Designing an antibody against KhpA

The surface this antibody Fv covers on KhpA, a bacterial RNA-binding protein, is made of greasy helical faces beside a glycine-rich, positively charged loop. All structures and binding outcomes here are computer predictions, not laboratory measurements.

Target: MKEFLKNIVSAITDNSDTVEIEEINENDFWVYIIKVPETEVGKIIGRGGKVINSIRCLARIKGARDGKKVIVKINDQIGNGFSLPTVTADSSEESSSK

Starting design: VH: QVQLQQSGAELVRPGTSVKVSCKASGYTKKYQITEWIKQRPGQGLEWIGVIIAVLDMINYNEKFRVKATLTADKSSSTAYMQLSSLTSDDSAVYFCARGELEYWGQGTLVTVSA VL: DIVMTQAAPSVPVTPGESVSISCRSSKSVLPIEGYKELFWFLQRPGQSPQVLIYRVSKRASGVPDRFSGSGSGTAFTLRISRVEAEDVGVYYCMQSSEDPDTFGSGTRLEIK

Computed backbone of the complex, before any changes:
């Protein structure tokens, strides 16, 4: 999954060396965070979300073949993006949230 | 410099098909997403659709879903649009665009002569 | 489909003056992925369209700062200060908030 997303994002960005894919497992979900410079975010989203919605569709299909529920996010977009599904662990203790 | 070169003008008969090409030169990774726009005299601009070549995905304006077929050849950085079952309403200039409409081809005039 | 209306088909202007071009949408242009997808294009005579403004108010690369965009909801404005002869052409607004992308009918800027 990470390599798949990295290959796609690297194909549509100008600075492929700045592309990072973070993988997080939260309960039943595999969350993939596409990390790129702010100047590249618009290219991955596309107008009206056309590009990011296509990426999400493919990732969901690929995840289903592997028995994984997949969520794709772009950077840590505050207040405007998709929020991670969270277990109500509400703790500020990062190490205790294992 | 990024440049989009479209194929030349077409004079065709009703009921036939035509295929317009759009070749990118320069830095091509940024431009694997090609869009097509129709401009008829006096009728402004209409968005036809987008091909996201790296994903092998196409999103059509429903108005053009039967009329237009979008394809791409990633190895040559060339996108194509085929128009089928041509009528006089299809006579227009057709543009390709890349880079979220930042870069446009020069346009291809299609004339359907009855 | 969202209908984009540019009520003025043409606007005459004297060089050096300022002008505003209006665009209205039939439905609010809502943010998608955090961005209001409202554009302005210029098509000079015999040329392809050129993006001037994206996301309501952001100038495209190389566009002079005498071009500015504003608006919200259903009403949007392109302002051109100190109009120059090279600014003649047809100005189109476009929304990309809801499929399909739709353009306004265009407003022709003419030098008196």
């Amino acid at each position: 999954m990470k390599e798949f997303l990295k290959n796609i994002v690297s194909a549509i960005t100008d600075n492929s060396d700045t592309v990072e894919i973070e993988e997080i497992n939260e309960n039943d979900f595999w969350v993939y965070i596409i990390k790129v410079p702010e100047t590249e975010v618009g290219k991955i989203i596309g107008r009206g979300g056309k590009v990011i919605n296509s990426i999400r569709c493919l990732a969901r299909i690929k995840g289903a073949r592997d028995g994984k529920k997949v969520i794709v996010k772009i950077n840590d977009q505050i207040g405007n993006g998709f929020s991670l599904p969270t277990v109500t662990a509400d703790s500020s203790e990062e190490s205790s949230s294992k | 410099q990024v440049q989009l070169q479209q194929s030349g003008a077409e004079l065709v008969r009703p009921g036939t098909s035509v295929k317009v090409s759009c070749k990118a030169s320069g830095y091509t990774k940024k431009y694997q997403i090609t869009e097509w726009i129709k401009q008829r005299p006096g009728q402004g601009l209409e968005w036809i659709g987008v091909i996201i070549a790296v994903l092998d995905m196409i999103n059509y304006n429903e108005k053009f879903r039967v009329k237009a077929t979008l394809t791409a050849d990633k190895s040559s950085s060339t996108a194509y649009m085929q128009l089928s079952s041509l009528t006089s309403d299809d006579s227009a200039v057709y543009f390709c665009a890349r880079g979220e409409l930042e870069y446009w081809g020069q346009g291809t005039l299609v004339t359907v002569s009855a | 489909d969202i209908v984009m209306t540019q009520a003025a088909p043409s606007v005459p202007v004297t060089p050096g003056e300022s002008v505003s071009i209006s665009c209205r949408s039939s439905k609010s242009v809502l943010p998608i992925e955090g961005y209001k997808e409202l554009f302005w294009f210029l098509q000079r005579p015999g040329q392809s369209p050129q993006v001037l403004i994206y996301r309501v108010s952001k100038r495209a690369s190389g566009v002079p700062d005498r071009f500015s965009g504003s608006g919200s909801g259903t009403a949007f404005t392109l302002r051109i200060s100190r109009v120059e002869a090279e600014d003649v052409g047809v100005y189109y607004c476009m929304q990309s908030s809801e499929d399909p992308d739709t353009f306004g009918s265009g407003t022709r800027l003419e030098i008196k």

Binder residues carry H: (heavy chain) or L: (light chain) and are numbered sequentially along each chain, not by an antibody scheme. Residues without a prefix are the target's. Each round changes the reference, the best design so far, and is compared with it.

Round 1. Problem: How does the starting design respond to H:Y27R/I33L/E35D in CDR-H1 and L:D99E in CDR-L3? Solution: It is far more likely to bind, by the model, and all four changes enter the reference. H:R27 forms a salt bridge with D14, where tyrosine had no stable contact. H:I33 only grazed V51, whereas leucine, branching farther from the backbone, packs against R47, K50 and V51. H:D35 and L:E99 keep their predecessors' salt bridges to R47 and K50, respectively. The pose shifts, bringing H:Q32 onto I12 and H:K30 onto K43. No single change can be credited.

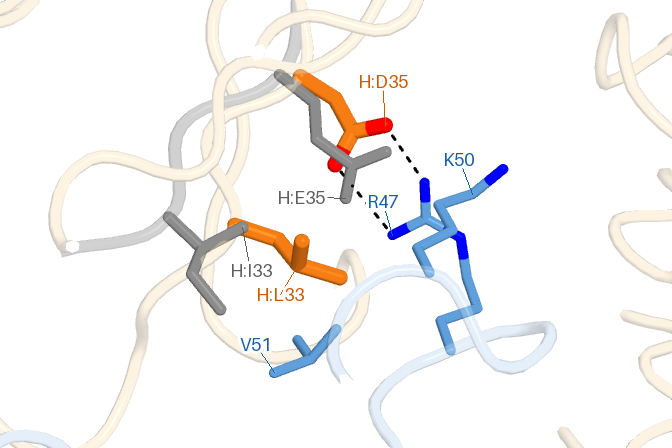
H:I33L/E35D near R47, K50 and V51, with the old binder overlaid on the new pose, old side chains gray, new ones orange and target residues blue. These views use one predicted model apiece and draw its polar contacts as dashes; some don't hold up in repeat predictions, and the text doesn't count them.

Round 2. Problem: What follows from H:E100D in CDR-H3 with L:S96Q in CDR-L3? Solution: The variant scores far below the reference, and the model cannot place it confidently. Both original residues touched R47 and hydrogen-bonded to it, H:E100 through the target's backbone. Shortening one while lengthening the other may spoil the fit around this arginine.

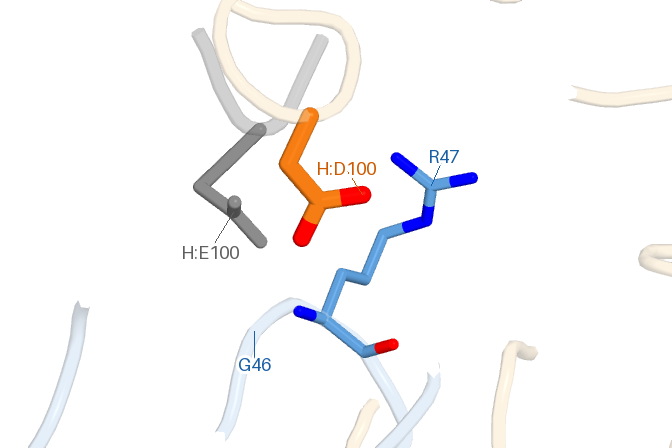
H:E100D beside G46 and R47, overlaid on the reference pose.

Round 3. Problem: What is the effect of L:E33N/F39E in CDR-L1? Solution: Binding becomes less likely, by the model. Neutral L:N33 gives up the R56 salt bridge and the I52 contact, keeping I45 and touching L84 and P85. L:F39 lay against R47, but glutamate hardly reaches it. A complementary charge apparently need not replace a ring's packing.

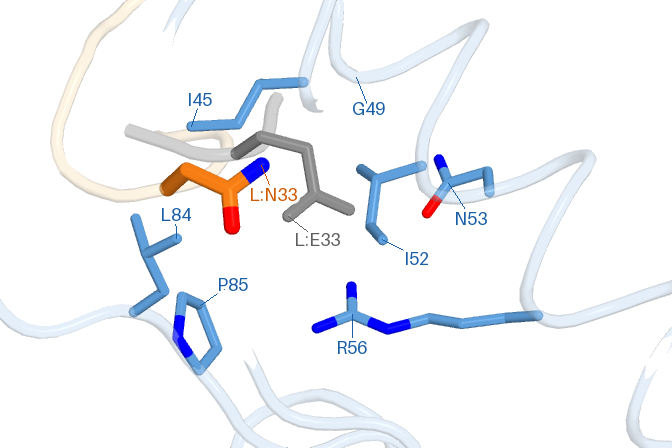
L:E33N among I45, I52, R56, L84 and P85.

Round 4. Problem: How does H:R27K in CDR-H1 fare with L:S96D in CDR-L3? Solution: The pair scores below the reference. L:D96 trades serine's hydrogen bond to R47 for salt bridges with R47 and K50. However, H:K27 loses the bridge to D14, and in the shifted pose L:E37 loses its hydrogen bond to the G48 backbone. These losses may outweigh the new charge pairs.

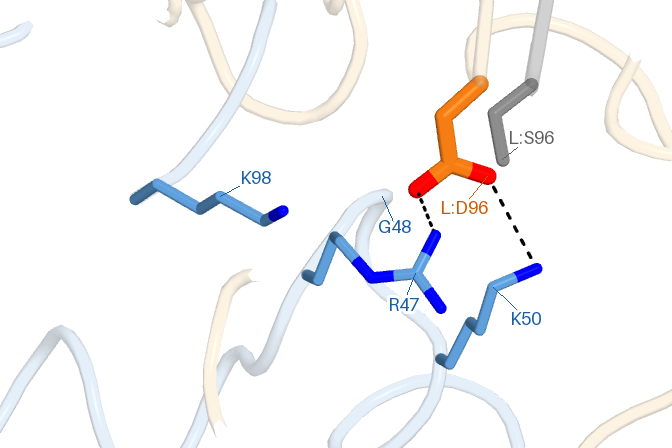
L:S96D with R47, G48 and K50.

Round 5. Problem: What comes of H:L55W in CDR-H2 and L:S57A in CDR-L2? Solution: This design scores above the reference and replaces it, carrying both changes forward. Tryptophan keeps leucine's contacts with I8, S54, I55 and L58 and extends to I12 and V51, while H:I52 settles against V51. Its broad ring plausibly covers the hydrophobic helical patch more fully. Neither L:S57 nor L:A57 has a lasting contact, so tryptophan is the likelier cause, though it is not tested alone.

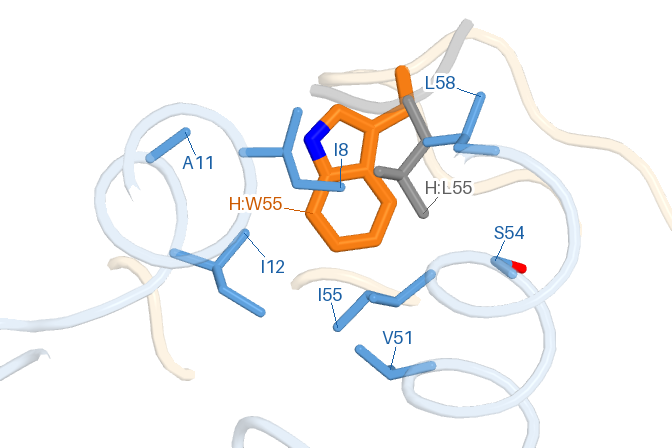
H:L55W against I8, I12, V51, S54, I55 and L58.

Round 6. Problem: What happens with H:L33Y in CDR-H1 and L:I32M/G34Y/S96L in CDR-L1 and CDR-L3? Solution: The variant is far less likely to bind, by the model, and has no reliable pose. H:L33 and L:S96 both touched R47, L:I32 rested on G48, and L:G34 had no regular partner. Added bulk may crowd the target loop, and leucine cannot supply serine's side-chain hydrogen bond.

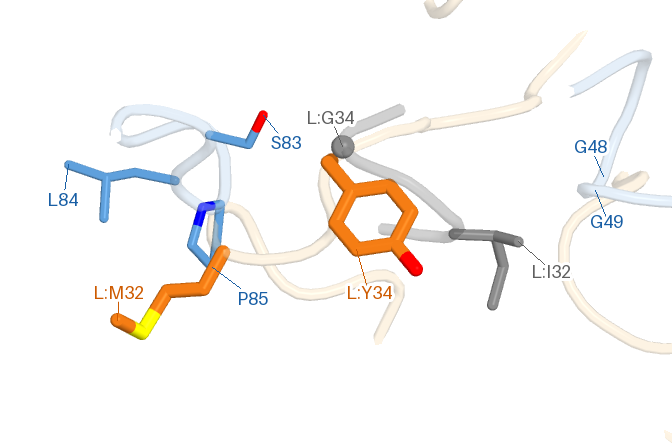
L:I32M/G34Y near G48, G49 and L84, overlaid on the reference pose.

Round 7. Problem: What do two tyrosines in CDR-H2, H:I52Y/W55Y, do? Solution: They score far below the reference, leaving the pose uncertain. H:I52 and H:W55 both packed on V51, with tryptophan spanning the surrounding patch. Tyrosine is bulkier than the first and smaller than the second, and its hydroxyl may suit this greasy surface poorly.

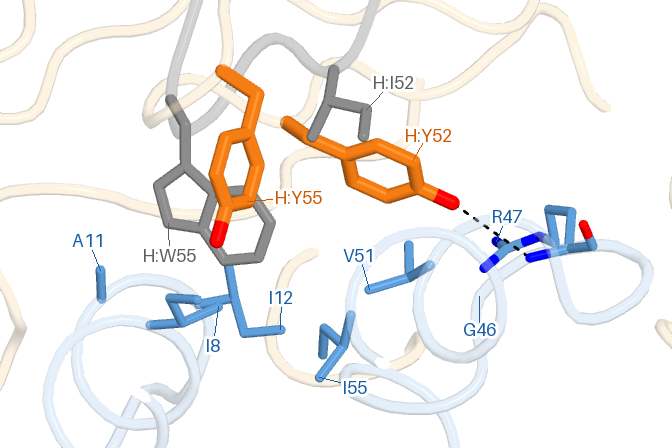
H:I52Y/W55Y near I8, I12, V51 and I55.

Round 8. Problem: Where does L:I32V/F39S/A60L/E99F, spread over the light-chain CDRs, leave the design? Solution: It falls far below the reference, with no dependable pose. The changes shrink the side chains that covered G48 (L:I32) and R47 (L:F39) and remove the acid paired with K50 (L:E99), any of which could matter. L:A60 had no persistent contact.

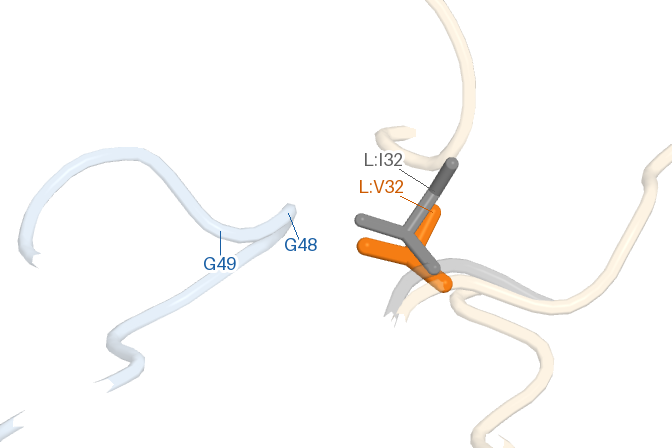
L:I32V beside G48 and G49, overlaid on the reference pose.

Round 9. Problem: What results from H:K30Q/L101D in CDR-H1 and CDR-H3 with L:E33W/K58Q in CDR-L1 and CDR-L2? Solution: By the model, binding is much less likely. Yet H:Q30 gains a hydrogen bond to D14, H:D101 adds a salt bridge to R47, and L:W33 spreads onto G49 and L84 and hydrogen-bonds to N53. L:Q58 stays out of contact. The cost may lie in losing the L:E33 salt bridge to R56 and the H:E100 bond to the R47 backbone. More contact does not guarantee a better design.

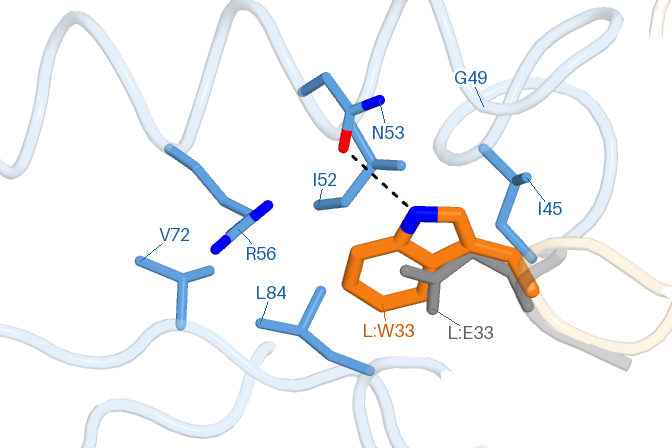
L:E33W among I45, G49, I52, N53, R56 and L84.

Round 10. Problem: How do H:Q32Y/L33I in CDR-H1 and H:W55V/M57K in CDR-H2 compare? Solution: Together they score well below the reference, by a large margin. H:Y32 touches A11 instead of I12, and H:I33 retains only V51. Small H:V55 lets go of I12, V51 and I55, while H:K57 keeps S54 but loses C57 and L58. Thinner hydrophobic packing probably outweighs a new salt bridge from H:E100 to R47.

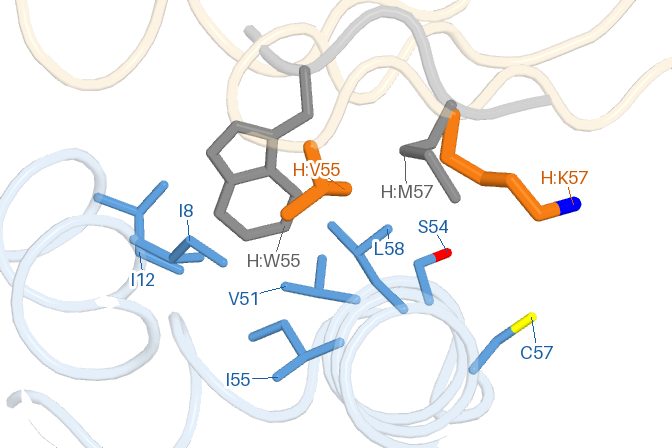
H:W55V/M57K facing I12, V51, S54, I55, C57 and L58.

Round 11. Problem: What if H:W55L and L:A57S/E99D restore starting residues, alongside L:S96A? Solution: The design is less likely to bind, by the model. H:L55 loses I12, V51 and I55, consistent with a preference for the larger ring. L:A96 still touches R47 but lacks the hydroxyl to bond with it, and H:L33 slips off R47. L:D99 keeps the K50 salt bridge, and L:S57 has no stable contact.

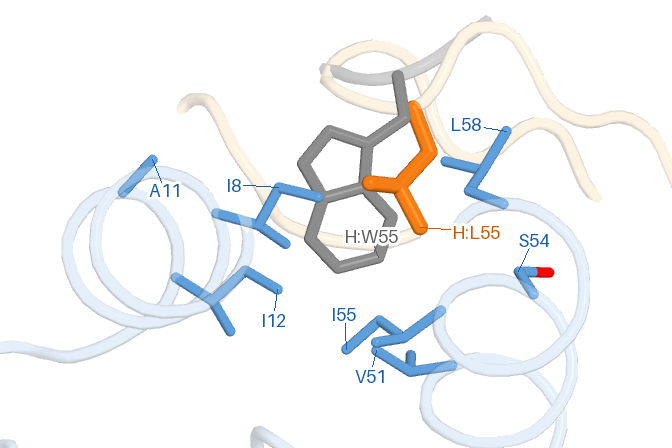
H:W55L with I8, I12, V51, I55 and L58.

Round 12. Problem: What does H:D35E/E100Y, in CDR-H1 and CDR-H3, bring? Solution: It scores far below the reference and cannot be positioned with confidence. Both original acids engaged R47. Since H:E35 formed that salt bridge in the starting design, the bulky, neutral H:Y100 is the stronger suspect, though the two are not separated.

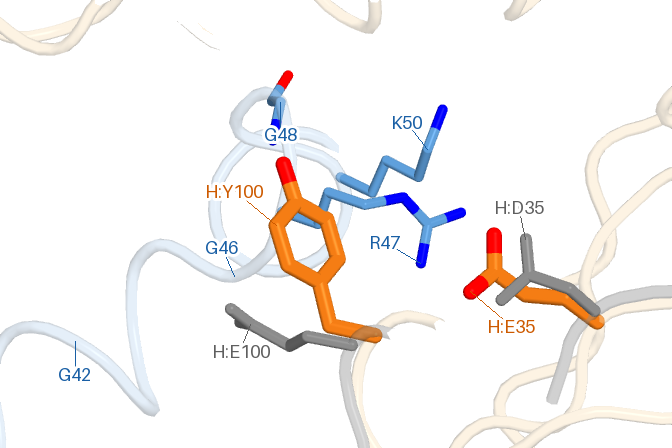
H:D35E/E100Y around G46, R47 and K50, overlaid on the reference pose.

Round 13. Problem: In the same loops, how does H:D35A/L101F perform? Solution: Predicted binding is far less likely, and no trustworthy pose emerges. Alanine removes the charge that paired with R47, while phenylalanine puts a rigid ring where leucine packed against it. Either could disrupt the pocket holding the arginine.

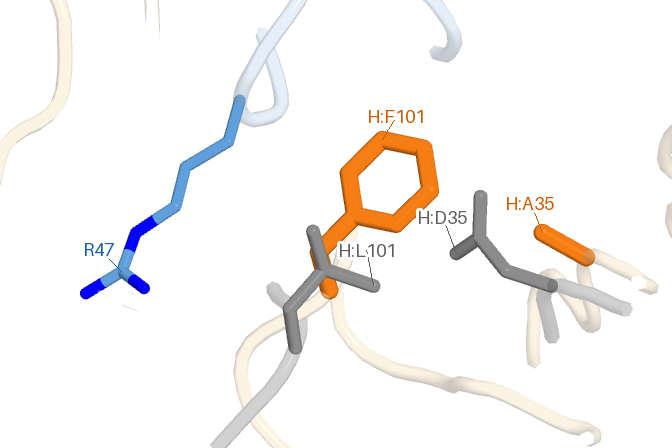
H:D35A/L101F beside R47.

Round 14. Problem: What about H:M57R in CDR-H2 with L:D101W in CDR-L3? Solution: The combination lands far below the reference, its pose unresolved. H:M57 lay along S54, C57 and L58, and L:D101 bridged both R47 and K50. Adding a positive charge and removing a negative one probably suits this basic site badly.

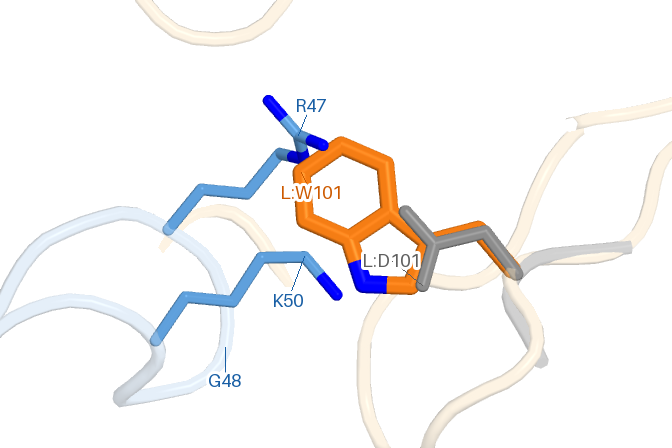
L:D101W near R47, G48 and K50, overlaid on the reference pose.

Round 15. Problem: How does the model judge L:E33D/D101L, in CDR-L1 and CDR-L3? Solution: It finds the variant much less likely to bind and settles on no clear pose. Aspartate keeps the charge of L:E33 but may be too short to pack on I45 and I52 while reaching R56. L:L101 cannot form the salt bridges to R47 and K50.

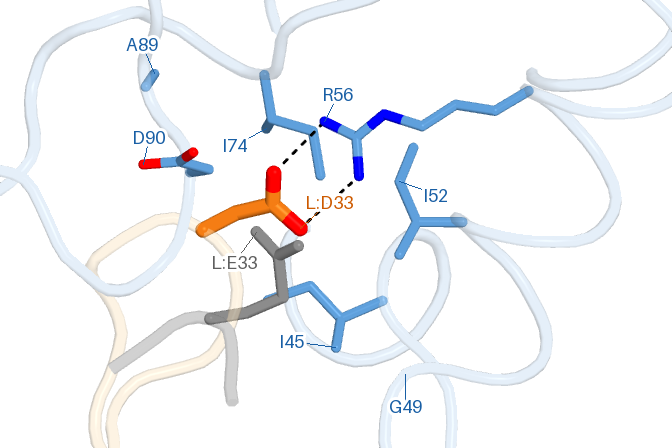
L:E33D near I45, I52 and R56.

Round 16. Problem: What is the outcome of L:I32Q/E37D in CDR-L1 with L:A57S/A60H in CDR-L2? Solution: It scores below the reference. Polar L:Q32 leaves G48, and shorter L:D37 keeps the G48 backbone bond but no longer packs on R47. As the pose shifts, L:Y35 meets I45, but L:E33 loses I45 and I52, suggesting a looser fit. The CDR-L2 positions have no consistent contacts before or after.

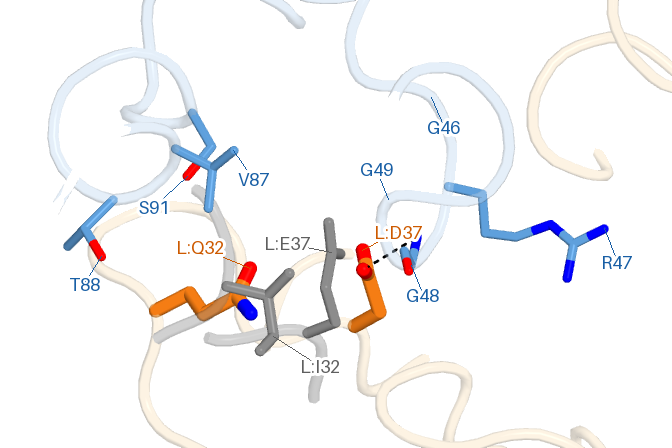
L:I32Q/E37D beside R47, G48 and G49.

Round 17. Problem: What happens when H:M57K in CDR-H2 joins L:K36T/E99D/D101G in CDR-L1 and CDR-L3? Solution: The model makes binding far less likely. H:K57 hydrogen-bonds to S54 but abandons C57 and L58. L:G101 forfeits the bridges to R47 and K50, and H:L33 moves from R47, K50 and V51 to I12. L:D99 still pairs with K50, and L:T36 remains out of contact. Every variant lacking L:D101 does very poorly, which suggests an anchoring role, although each carries other changes.

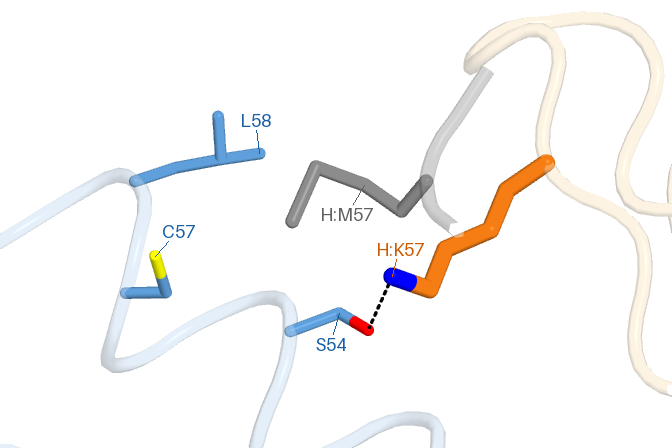
H:M57K along S54, C57 and L58.

Round 18. Problem: How do H:V50I/L101A in CDR-H2 and CDR-H3 fare with L:I32F/K58R in CDR-L1 and CDR-L2? Solution: They score far below the reference. H:I50 now packs on K50, L:F32 extends from G48 to I45, G49 and I52, and L:R58 finds no steady partner. But H:A101 scarcely reaches R47, H:L33 loses it, and H:Q32 leaves I12. The added packing apparently cannot compensate for uncovering the arginine.

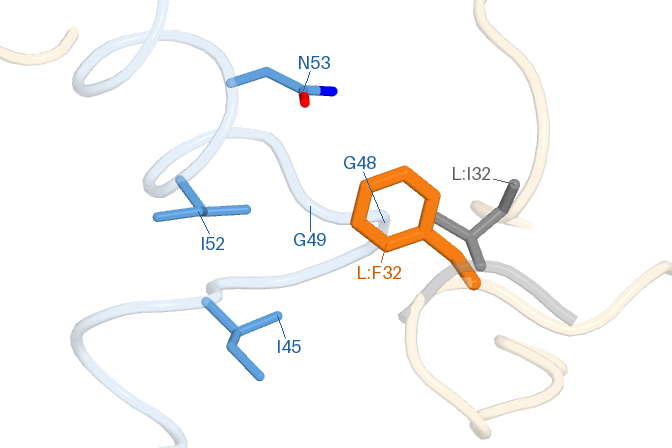
L:I32F against I45, G48, G49 and I52.

The best design overall comes from round 5 and carries H:Y27R/I33L/E35D/L55W and L:S57A/D99E. It scores far above the start, with a moderately confident predicted interface.

Final design: VH: QVQLQQSGAELVRPGTSVKVSCKASGRTKKYQLTDWIKQRPGQGLEWIGVIIAVWDMINYNEKFRVKATLTADKSSSTAYMQLSSLTSDDSAVYFCARGELEYWGQGTLVTVSA VL: DIVMTQAAPSVPVTPGESVSISCRSSKSVLPIEGYKELFWFLQRPGQSPQVLIYRVAKRASGVPDRFSGSGSGTAFTLRISRVEAEDVGVYYCMQSSEEPDTFGSGTRLEIK

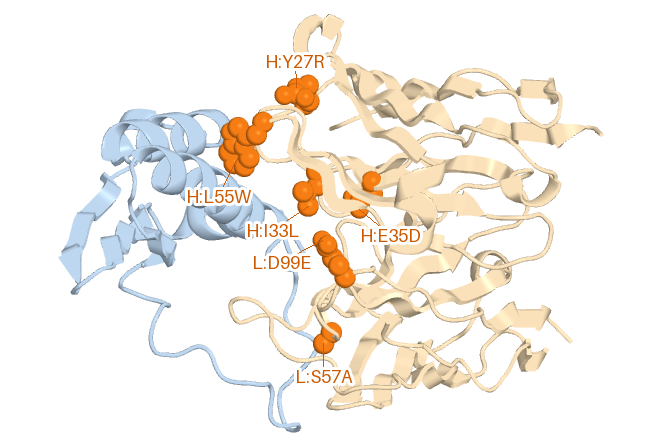
The final complex, target pale blue and binder pale orange, with side chains that differ from the start as orange spheres.

The predictions favor a binder that surrounds R47 with both charge and packing: acids at H:D35 and L:D101, hydrogen bonds from H:E100 and L:S96, and nonpolar walls from H:L33, H:L101 and L:F39. K50 pairs with L:D101 and L:E99, and R56 with the long acid L:E33, while L:I32 and L:E37 cover G48. On the helices, the model prefers a broad hydrophobic side chain, H:W55, over I8, I12, V51, I55 and L58, flanked by H:I52 and H:M57.

Because changes always come in groups, these individual preferences are inferences. The predictions argue against removing the acids, shrinking H:W55, putting a positive charge in place of H:M57, crowding or uncovering R47, and trading established salt bridges and backbone hydrogen bonds for extra contact elsewhere.